# Reading an antibody interface with acylphosphatase

The target is acylphosphatase: MDKKKRVHLIINGMVQGVCFRMETQRTAKSEGVFGWVRNLSNGDVEALLEGDEDAVNAVIQWCHQGPSFSRVDEVIIEDQEYQGEFQDFKITY

The starting binder is an antibody Fv, a pair of heavy and light variable domains: VH: EVQLVQSGAEVKKPGESLKISCKGSGYSFDYHWIAWVRQMPGKGLEWMGMILPVINVIRYSPSFQGQVTISADKSITTAYLQWSSLKASDTAMYYCARVDQTRGYAFLYWGQGTLVTVSS VL: DIVMTQTPLSSPVTLGQPASISCRSSQSLLRRNGETKLSWLQQRPGQPPRLLIYKVSNRLSGVPDRFSGSGAGTDFTLKISRVEAEDVGVYYCMQKLGQTYTFGGGTKVEIK

In silico complex, binder last:
């Protein structure tokens, strides 16, 4: 039985206008990860991931690559206490 | 409490292989980048690369790409720097450092260094 | 690759007098998100490097307030307002713009 994980991500680089949010949502859903993703006004992408540890780590790994036209320079990871808060993965604002 | 403890000094001959280690403790090893930094005798600091153990993502300096291998073993919270065939020019002090993401990815915690001497 | 150029290479200073170390990058270090990841390190003789300042001007806890960092874009400065014997060592700037790091060549501070 996998440990439960919750992480907050700040993704920096050329990450807006490249379908980053849509691809993150698709990847999260395919891994069974819940939470949300959004663009920040400073050009970063922000995400909250919650689920099984292996699944969350798979989404984190994908976030370091990003979509084809992106350039991901940094992914800032903050561990948080698991809440069981989400039942879907949504793009938010 | 955060500690980075490196393996001991090494004396080697050209052509030999070597793997030096950096053991982290007092923090969540898997989720922090560990960087390797070279300092040749009497010279400045050079960033060699870094690894994020949780997902095994490795970034190399262009100057060191293909010259060394960076790896980690999460089960023993240890990062490694490895050469397949040492050269005399590899003689240097090697440091590991833990990256602090919230402080602009600066190197907050440093190991004590591992002196590697390569001579005929 | 971003080149970081430090001046001077050596800074002999009378005890109690100020020291100023310059670091210039080959391109702007300002990121799209408004951050500049420029750090200053101190390496005392025979010791590992030690972080002093991160993000241009933020002094790490426990670093004396006689150390200050400033600058923007391509030009950065570390100042020691009143040099003490314990400040002897080599100072490095360090940048991270993309996925890689570059150090300056170092500036040796010594008591004359």
């Amino acid at each position: 039985m996998d440990k439960k994980k919750r992480v907050h991500l700040i993704i920096n680089g050329m990450v807006q206008g490249v379908c980053f949010r849509m691809e993150t949502q698709r990847t999260a859903k395919s891994e069974g990860v819940f939470g949300w993703v959004r663009n920040l006004s400073n050009g970063d992408v922000e995400a909250l991931l919650e689920g099984d540890e292996d699944a969350v780590n798979a989404v984190i790994q994908w976030c370091h690559q990003g979509p084809s036209f992106s350039r991901v320079d940094e992914v800032i990871i903050e561990d948080q206490e698991y809440q069981g808060e989400f039942q879907d993965f949504k793009i938010t604002y | 409490e955060v500690q980075l403890v490196q393996s001991g000094a090494e004396v080697k001959k050209p052509g030999e292989s070597l793997k030096i280690s950096c053991k982290g403790s007092g923090y969540s090893f898997d989720y922090h980048w560990i960087a390797w930094v070279r300092q040749m005798p009497g010279k400045g600091l050079e960033w060699m690369g870094m690894i994020l153990p949780v997902i095994n993502v490795i970034r190399y300096s262009p100057s060191f790409q293909g010259q060394v291998t960076i790896s980690a073993d999460k089960s023993i919270t240890t990062a490694y720097l490895q050469w397949s065939s040492l050269k005399a020019s590899d003689t240097a002090m090697y440091y590991c450092a833990r990256v602090d993401q919230t402080r602009g990815y600066a190197f907050l915690y440093w190991g004590q260094g591992t002196l590697v001497t390569v001579s005929s | 690759d971003i080149v970081m150029t430090q001046t001077p290479l050596s800074s002999p200073v009378t005890l109690g007098q100020p020291a100023s170390i310059s670091c210039r990058s080959s391109q702007s270090l300002l990121r799209r998100n408004g951050e500049t990841k420029l750090s200053w390190l101190q390496q005392r003789p025979g010791q590992p490097p030690r972080l002093l300042i991160y993000k241009v001007s933020n002094r790490l806890s426990g670093v004396p307030d006689r150390f200050s960092g400033s600058g923007a874009g391509t030009d950065f400065t570390l100042k020691i307002s009143r040099v003490e014997a314990e400040d002897v060592g080599v100072y490095y700037c360090m940048q991270k713009l993309g996925q890689t790091y570059t150090f300056g060549g170092g500036t040796k501070v010594e008591i004359k």

None of these binders has been made or tested, and all structures and binding outcomes are predictions. Heavy-chain residues carry the prefix H:, light-chain residues L:, and target residues no prefix. Numbering is sequential along each chain.

The site spans several target strands and a neighboring helix. The light chain meets the acidic pair D73 and E74, along with N12, M14, N42 and D44. The heavy chain follows the strand from E74 to I77 and rests against the helix at N57, I60, Q61 and H64. Each variant is made from, and compared with, the best design so far, called the parent.

## The loops along the strands

L:R31->N makes the antibody far less likely to bind, by the model. The arginine in CDR-L1 hydrogen-bonds to N12 and forms a salt bridge with E74. Asparagine is neutral and much shorter, so it probably cannot span the same gap, although the variant has no reliable pose in which to check this.

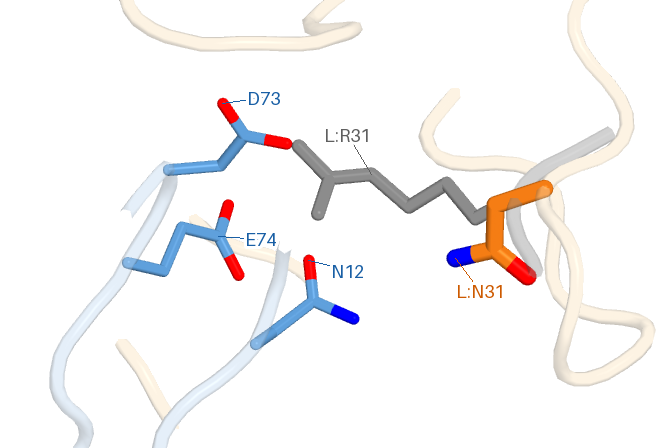
L:R31->N is overlaid on the parent's pose, with the old side chain gray, the new one orange, and target residues N12, D73 and E74 blue. Each close-up shows one of several predicted models, with close polar atoms joined by dashes; the discussion ignores those that don't recur across predictions.

With H:Q101->Y, the modelled chance of binding falls sharply. This CDR-H3 glutamine lies against I76 and hydrogen-bonds to the backbone of I77. A slender, flexible amide suits exposed strand backbone, where a bulky ring may not fit. The model cannot place the mutant with confidence, so that remains an inference.

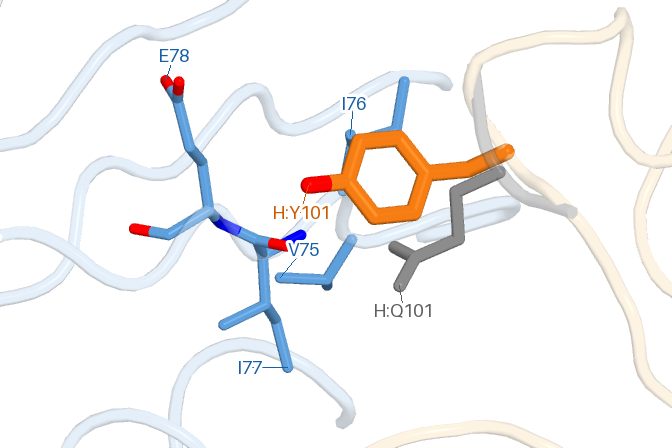
H:Q101->Y is laid onto the parent's pose beside target residues V75, I76, I77 and E78.

L:Q99->F, in CDR-L3, is much less likely to bind than the parent, according to the model. The glutamine touches D73 and hydrogen-bonds to the backbone of V72. Phenylalanine has no polar group to keep that bond, a plausible cause of the loss, though its own contacts are uncertain.

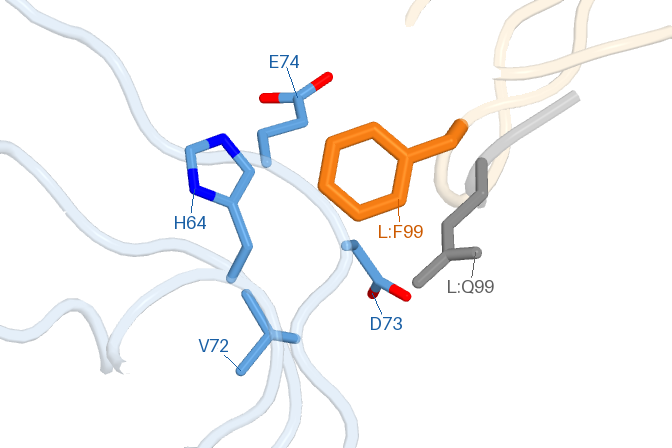
L:Q99->F is shown with target residues H64, V72, D73 and E74.

For H:S28->H, the model finds binding far less likely. The CDR-H1 serine only grazes D79, and the histidine variant yields no dependable complex. The contacts do not explain so large an effect.

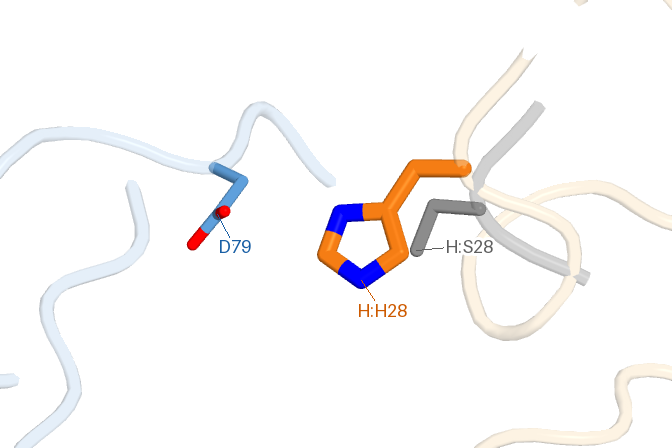
H:S28->H appears next to target residue D79.

## The helix face and the strand around D73

H:I55->Q leaves the predicted likelihood of binding about where it was. In CDR-H2, the isoleucine rests on N57, I60, Q61 and H64. Glutamine keeps the last three and adds a hydrogen bond from its own backbone to Q61. Elsewhere, H:R59 bonds to the V72 backbone and L:Q99 settles against V72, while H:Q101 loses I76. The gains and losses may cancel, and the parent keeps its isoleucine.

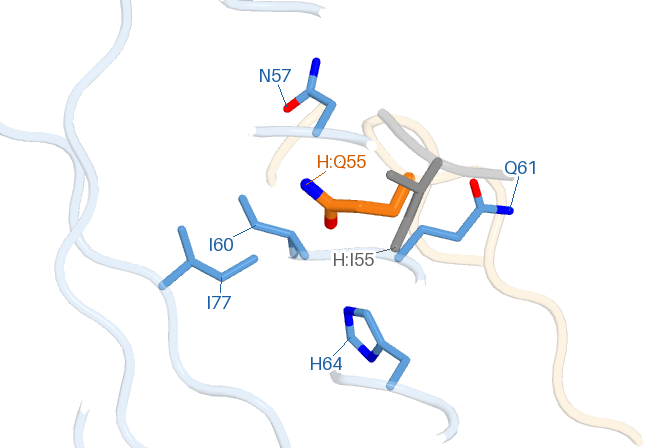
H:I55->Q is shown among target residues N57, I60, Q61, H64 and I77.

The model rates L:Q99->R far less likely to bind. A positive charge might seem a good match for nearby D73, yet no trustworthy pose emerges. Arginine can donate hydrogen bonds, so the result suggests that the bond to the V72 backbone depends on glutamine's length and shape as well as its polarity.

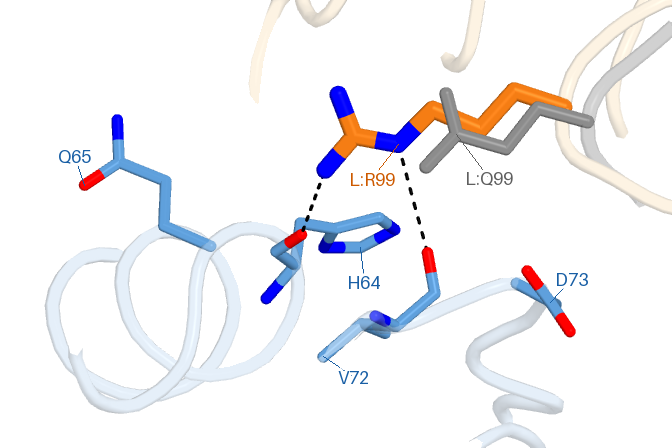
Target residues H64, Q65, V72 and D73 surround L:Q99->R.

L:R31->H is more likely to bind, by the model, and becomes the parent. The arginine's hydrogen bond to N12 and salt bridge to E74 give way to a ring that leans on N12 and hydrogen-bonds to D73. E74 already has two other positive partners, L:K37 and L:K96, so a third may be worth less than a bond to the neighboring acid. Histidine also offers more packing surface than the asparagine tried here.

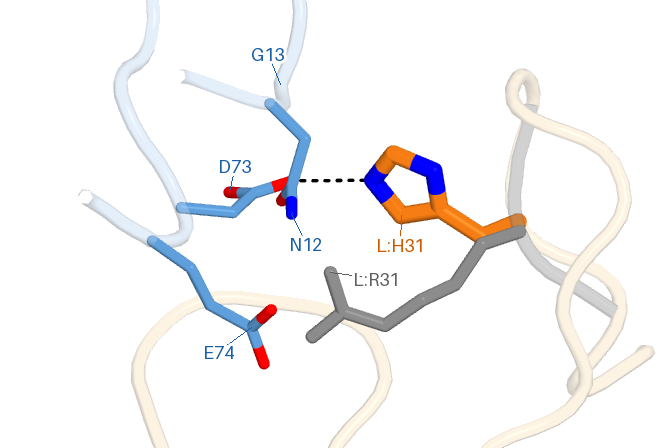
L:R31->H is drawn with target residues N12, G13, D73 and E74.

On this new parent, L:Q99->I sharply lowers the predicted chance of binding. Isoleucine is branched and nonpolar, with no way to reproduce glutamine's side-chain bond to the V72 backbone, and the model settles on no convincing arrangement. Aromatic, charged and aliphatic replacements all fare poorly, which points to a specific need for the amide.

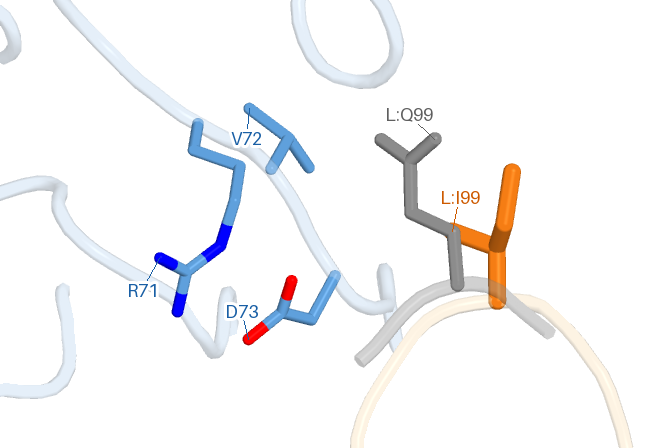
L:Q99->I sits beside target residues R71, V72 and D73.

Binding becomes far less likely in the model with L:H31->D. The mutation removes the ring that touches N12 and bonds to D73, and puts a short, negative side chain near an acidic patch. Without a reliable pose, repulsion is only a likely contributor. Neutral asparagine also does badly here, so insufficient reach may matter too.

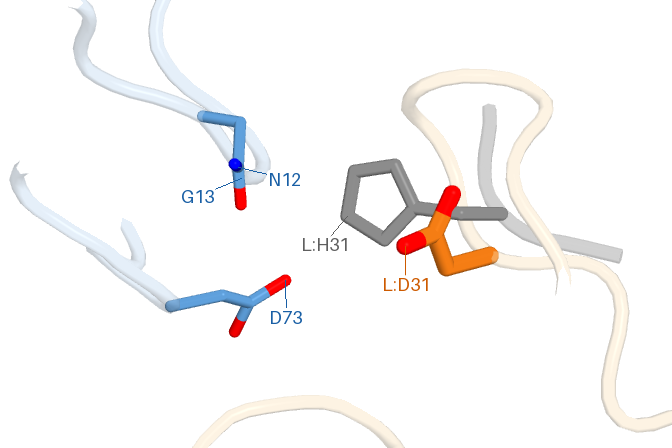
L:H31->D is overlaid on the parent's pose near target residues N12, G13 and D73.

H:I55->V makes binding far more likely, by the model, and is carried forward. Valine is one carbon smaller than isoleucine. It stays against N57, I60 and Q61, gains a hydrogen bond from its backbone to Q61, and gives up H64, which H:W33 now touches. The glutamine variant makes the same backbone bond without benefit, so that bond alone is an unlikely explanation. A compact, nonpolar side chain may simply let the loop sit better on the helix.

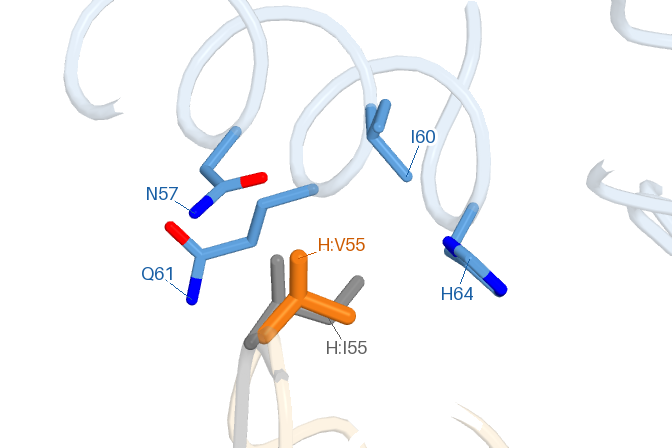
H:I55->V faces target residues N57, I60, Q61 and H64.

## The charged patch from R71 to E74

L:K37->R comes out less likely to bind in the prediction, and the lysine stays. Both side chains form a salt bridge with E74, but only lysine also packs against it. The surrounding contacts shift as well: L:H31 trades its bond to D73 for bonds to N12 and E74, and L:R32 gains one to the G13 backbone. Meanwhile L:N33 loses its bond to D44, and H:Q101 comes off I76. The broader arginine head seems to disturb a network that suits lysine, despite having the same charge.

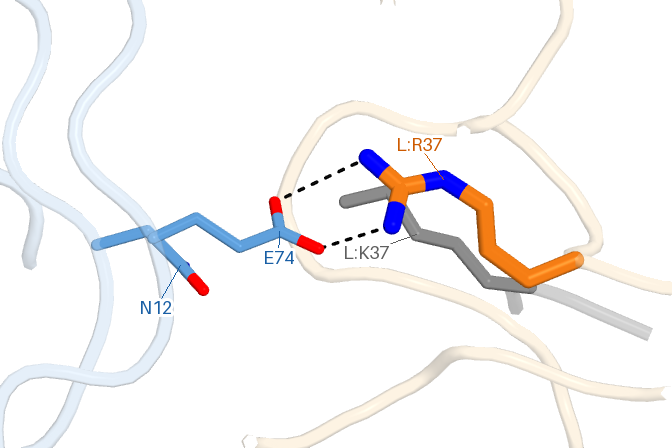
L:K37->R is shown with target residues N12 and E74.

The model judges L:G98->R less likely to bind than the parent. Glycine makes only glancing contact with D73, whereas arginine lies against both D73 and R71, bringing two positive charges close together. H:Y31 gains contact with D79 and H:R59 bonds to the D73 backbone. Repulsion from R71 may outweigh those additions in this parent, which keeps its glycine.

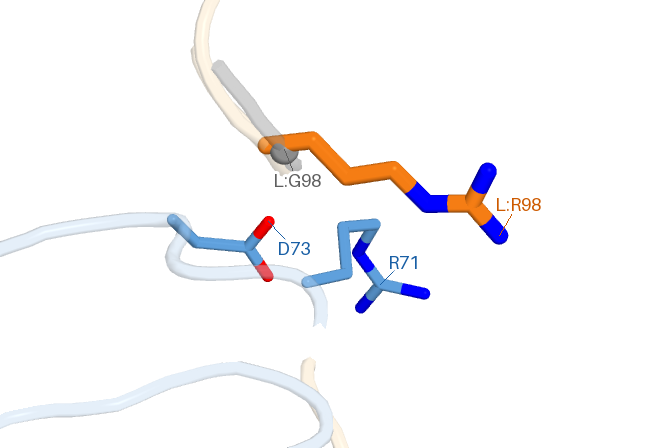
L:G98->R lies near target residues R71 and D73.

## Between the helix and the strands

With H:V54->L, the antibody is more likely to bind, by the model, and the leucine joins the parent. Valine at this CDR-H2 position just brushes K5 and N57. Leucine keeps those light contacts and extends toward I60 and I77, while H:Y31 comes to rest on D79. The longer side chain may better cover the nonpolar surface between helix and strand, though such faint contacts make this a tentative reading.

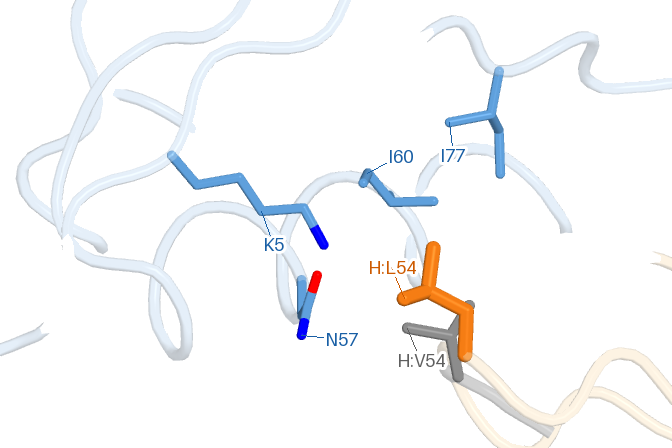
H:V54->L is drawn among target residues K5, N57, I60 and I77.

## The CDR3 loops over the strand

L:G98->N is about as likely to bind as the parent, according to the model. In place of glycine's slight touch on D73, asparagine lies against R71 and hydrogen-bonds to it, and L:Q99 also picks up R71. A neutral amide avoids pairing like charges, but the extra contacts bring no clear benefit, perhaps because water serves these polar groups equally well. Glycine remains.

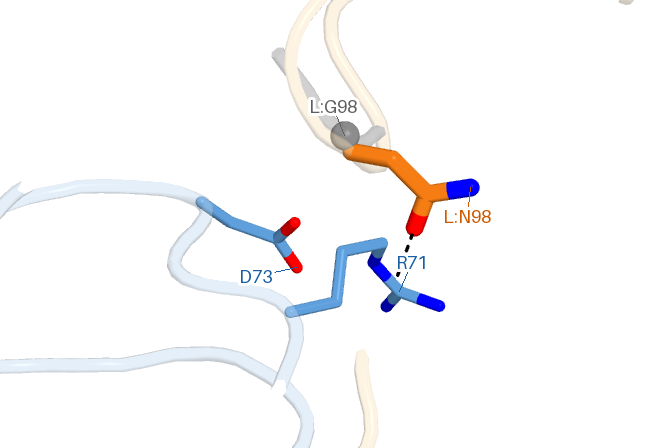
L:G98->N appears with target residues R71 and D73.

H:Y105->S raises the modelled likelihood of binding and is kept. In the parent, the tyrosine ring lies across E74 and I76. Serine gives up that packing for a hydrogen bond to E74, and L:K37 stops packing against E74 while retaining its salt bridge. A carboxylate is costly to shield from water without polar partners, so a small hydroxyl donor may suit it better than an aromatic cover.

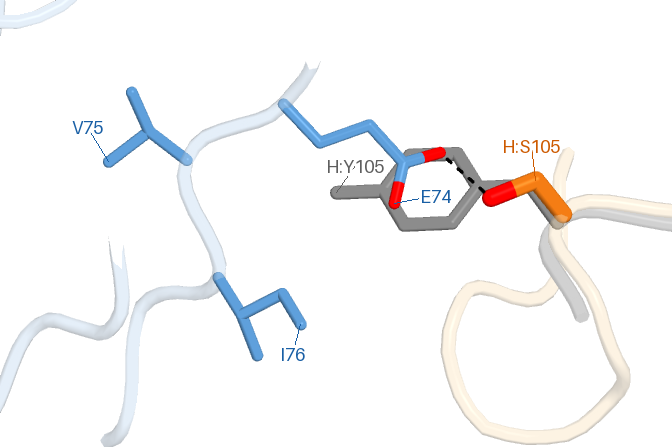
H:Y105->S is shown beside target residues E74, V75 and I76.

L:G98->R, now on a parent carrying H:L54 and H:S105, makes little difference to the predicted chance of binding and is not kept. Arginine again replaces a faint contact with packing against R71 and D73, and again sits close to the positive charge of R71. These local contacts do not explain why the earlier penalty fades. The cost of a mutation can evidently depend on the rest of the design.

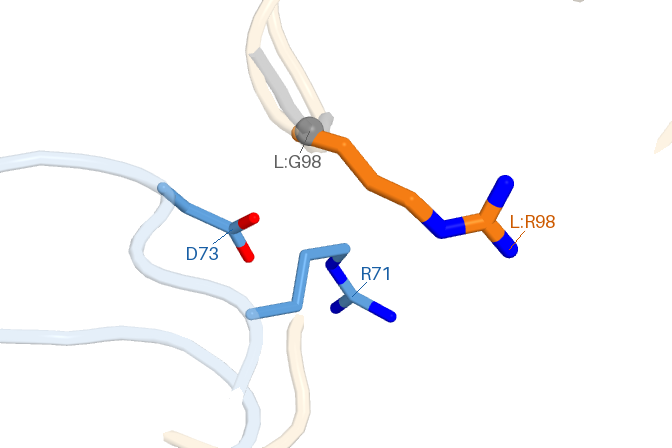
Target residues R71 and D73 are drawn around L:G98->R.

## The CDR1 loops at H64 and M14

After H:W33->S, binding is neither more nor less likely to any clear degree in the model. Tryptophan leans on H64, while serine has no lasting contact with the target. H:Q101 gains hydrogen bonds to E74 and the I77 backbone, and L:K96 loses its salt bridge to E74. Either the H64 contact contributes little or the rearrangement makes up for it. The parent retains tryptophan.

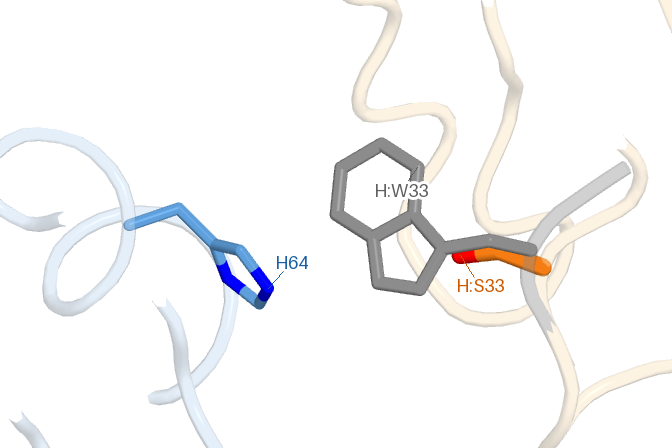
H:W33->S is shown next to target residue H64.

The model gives L:R32->K much the same chance of binding as the parent, so arginine stays. The arginine rests against M14, whereas lysine only skims G13, M14 and N42. Close packing on M14 therefore seems dispensable, at least when the side chain remains long and positive.

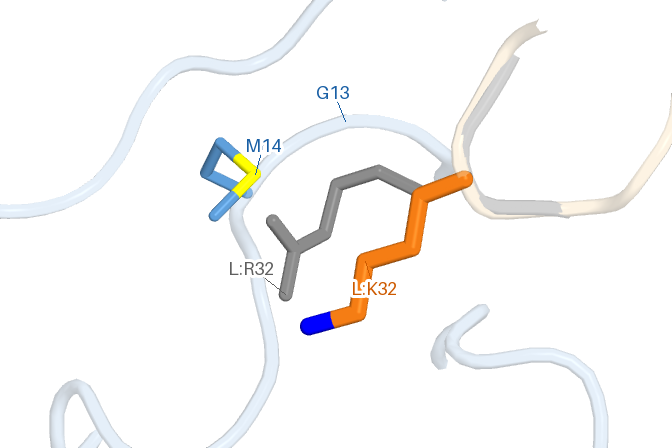
L:R32->K appears among target residues G13 and M14.

## The whole interface

The best design overall carries H:V54->L/H:I55->V/H:Y105->S/L:R31->H. By the model, it is far more likely to bind than the starting antibody, and its interface is predicted with confidence.

Its sequence is: VH: EVQLVQSGAEVKKPGESLKISCKGSGYSFDYHWIAWVRQMPGKGLEWMGMILPLVNVIRYSPSFQGQVTISADKSITTAYLQWSSLKASDTAMYYCARVDQTRGSAFLYWGQGTLVTVSS VL: DIVMTQTPLSSPVTLGQPASISCRSSQSLLHRNGETKLSWLQQRPGQPPRLLIYKVSNRLSGVPDRFSGSGAGTDFTLKISRVEAEDVGVYYCMQKLGQTYTFGGGTKVEIK

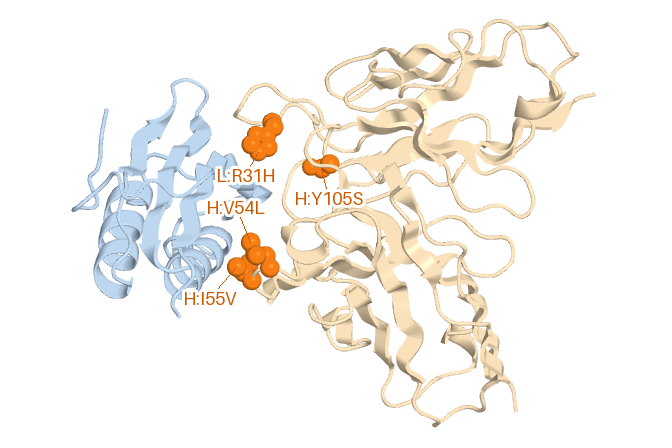
The final complex shows the target in pale blue and the binder in pale orange, with side chains that differ from the start as orange spheres.

Along the target strand, the predictions favor polar side chains that reach the backbone. In the final complex, L:Q99 bonds to the backbone of V72 and H:Q101 to that of V75, and every replacement tried for either glutamine is predicted to be very costly. Further along, H:Y31 covers I77 and D79 and bonds to K5 and D79. On the light-chain side, L:N33 bonds to D44. Neither of those two antibody positions is varied here.

At the acidic pair, the model prefers well-placed donors to positive charge alone. Histidine at L:31 touches N12 and bonds to D73, while E74 takes salt bridges from L:K37 and L:K96 and a hydrogen bond from H:S105. On the helix, it favors nonpolar side chains of matched size: a compact valine at H:55 and a longer leucine at H:54. The changes tried at H:33, L:32 and L:98 offer no predicted gain.

The predictions argue against asparagine or aspartate at L:31, arginine at L:37, histidine at H:28, and a positive charge at L:98 beside R71, which is neutral at best. They favor a binder that keeps its glutamines on the strand backbone, gives both acids polar partners, and meets the helix with modestly sized aliphatic side chains.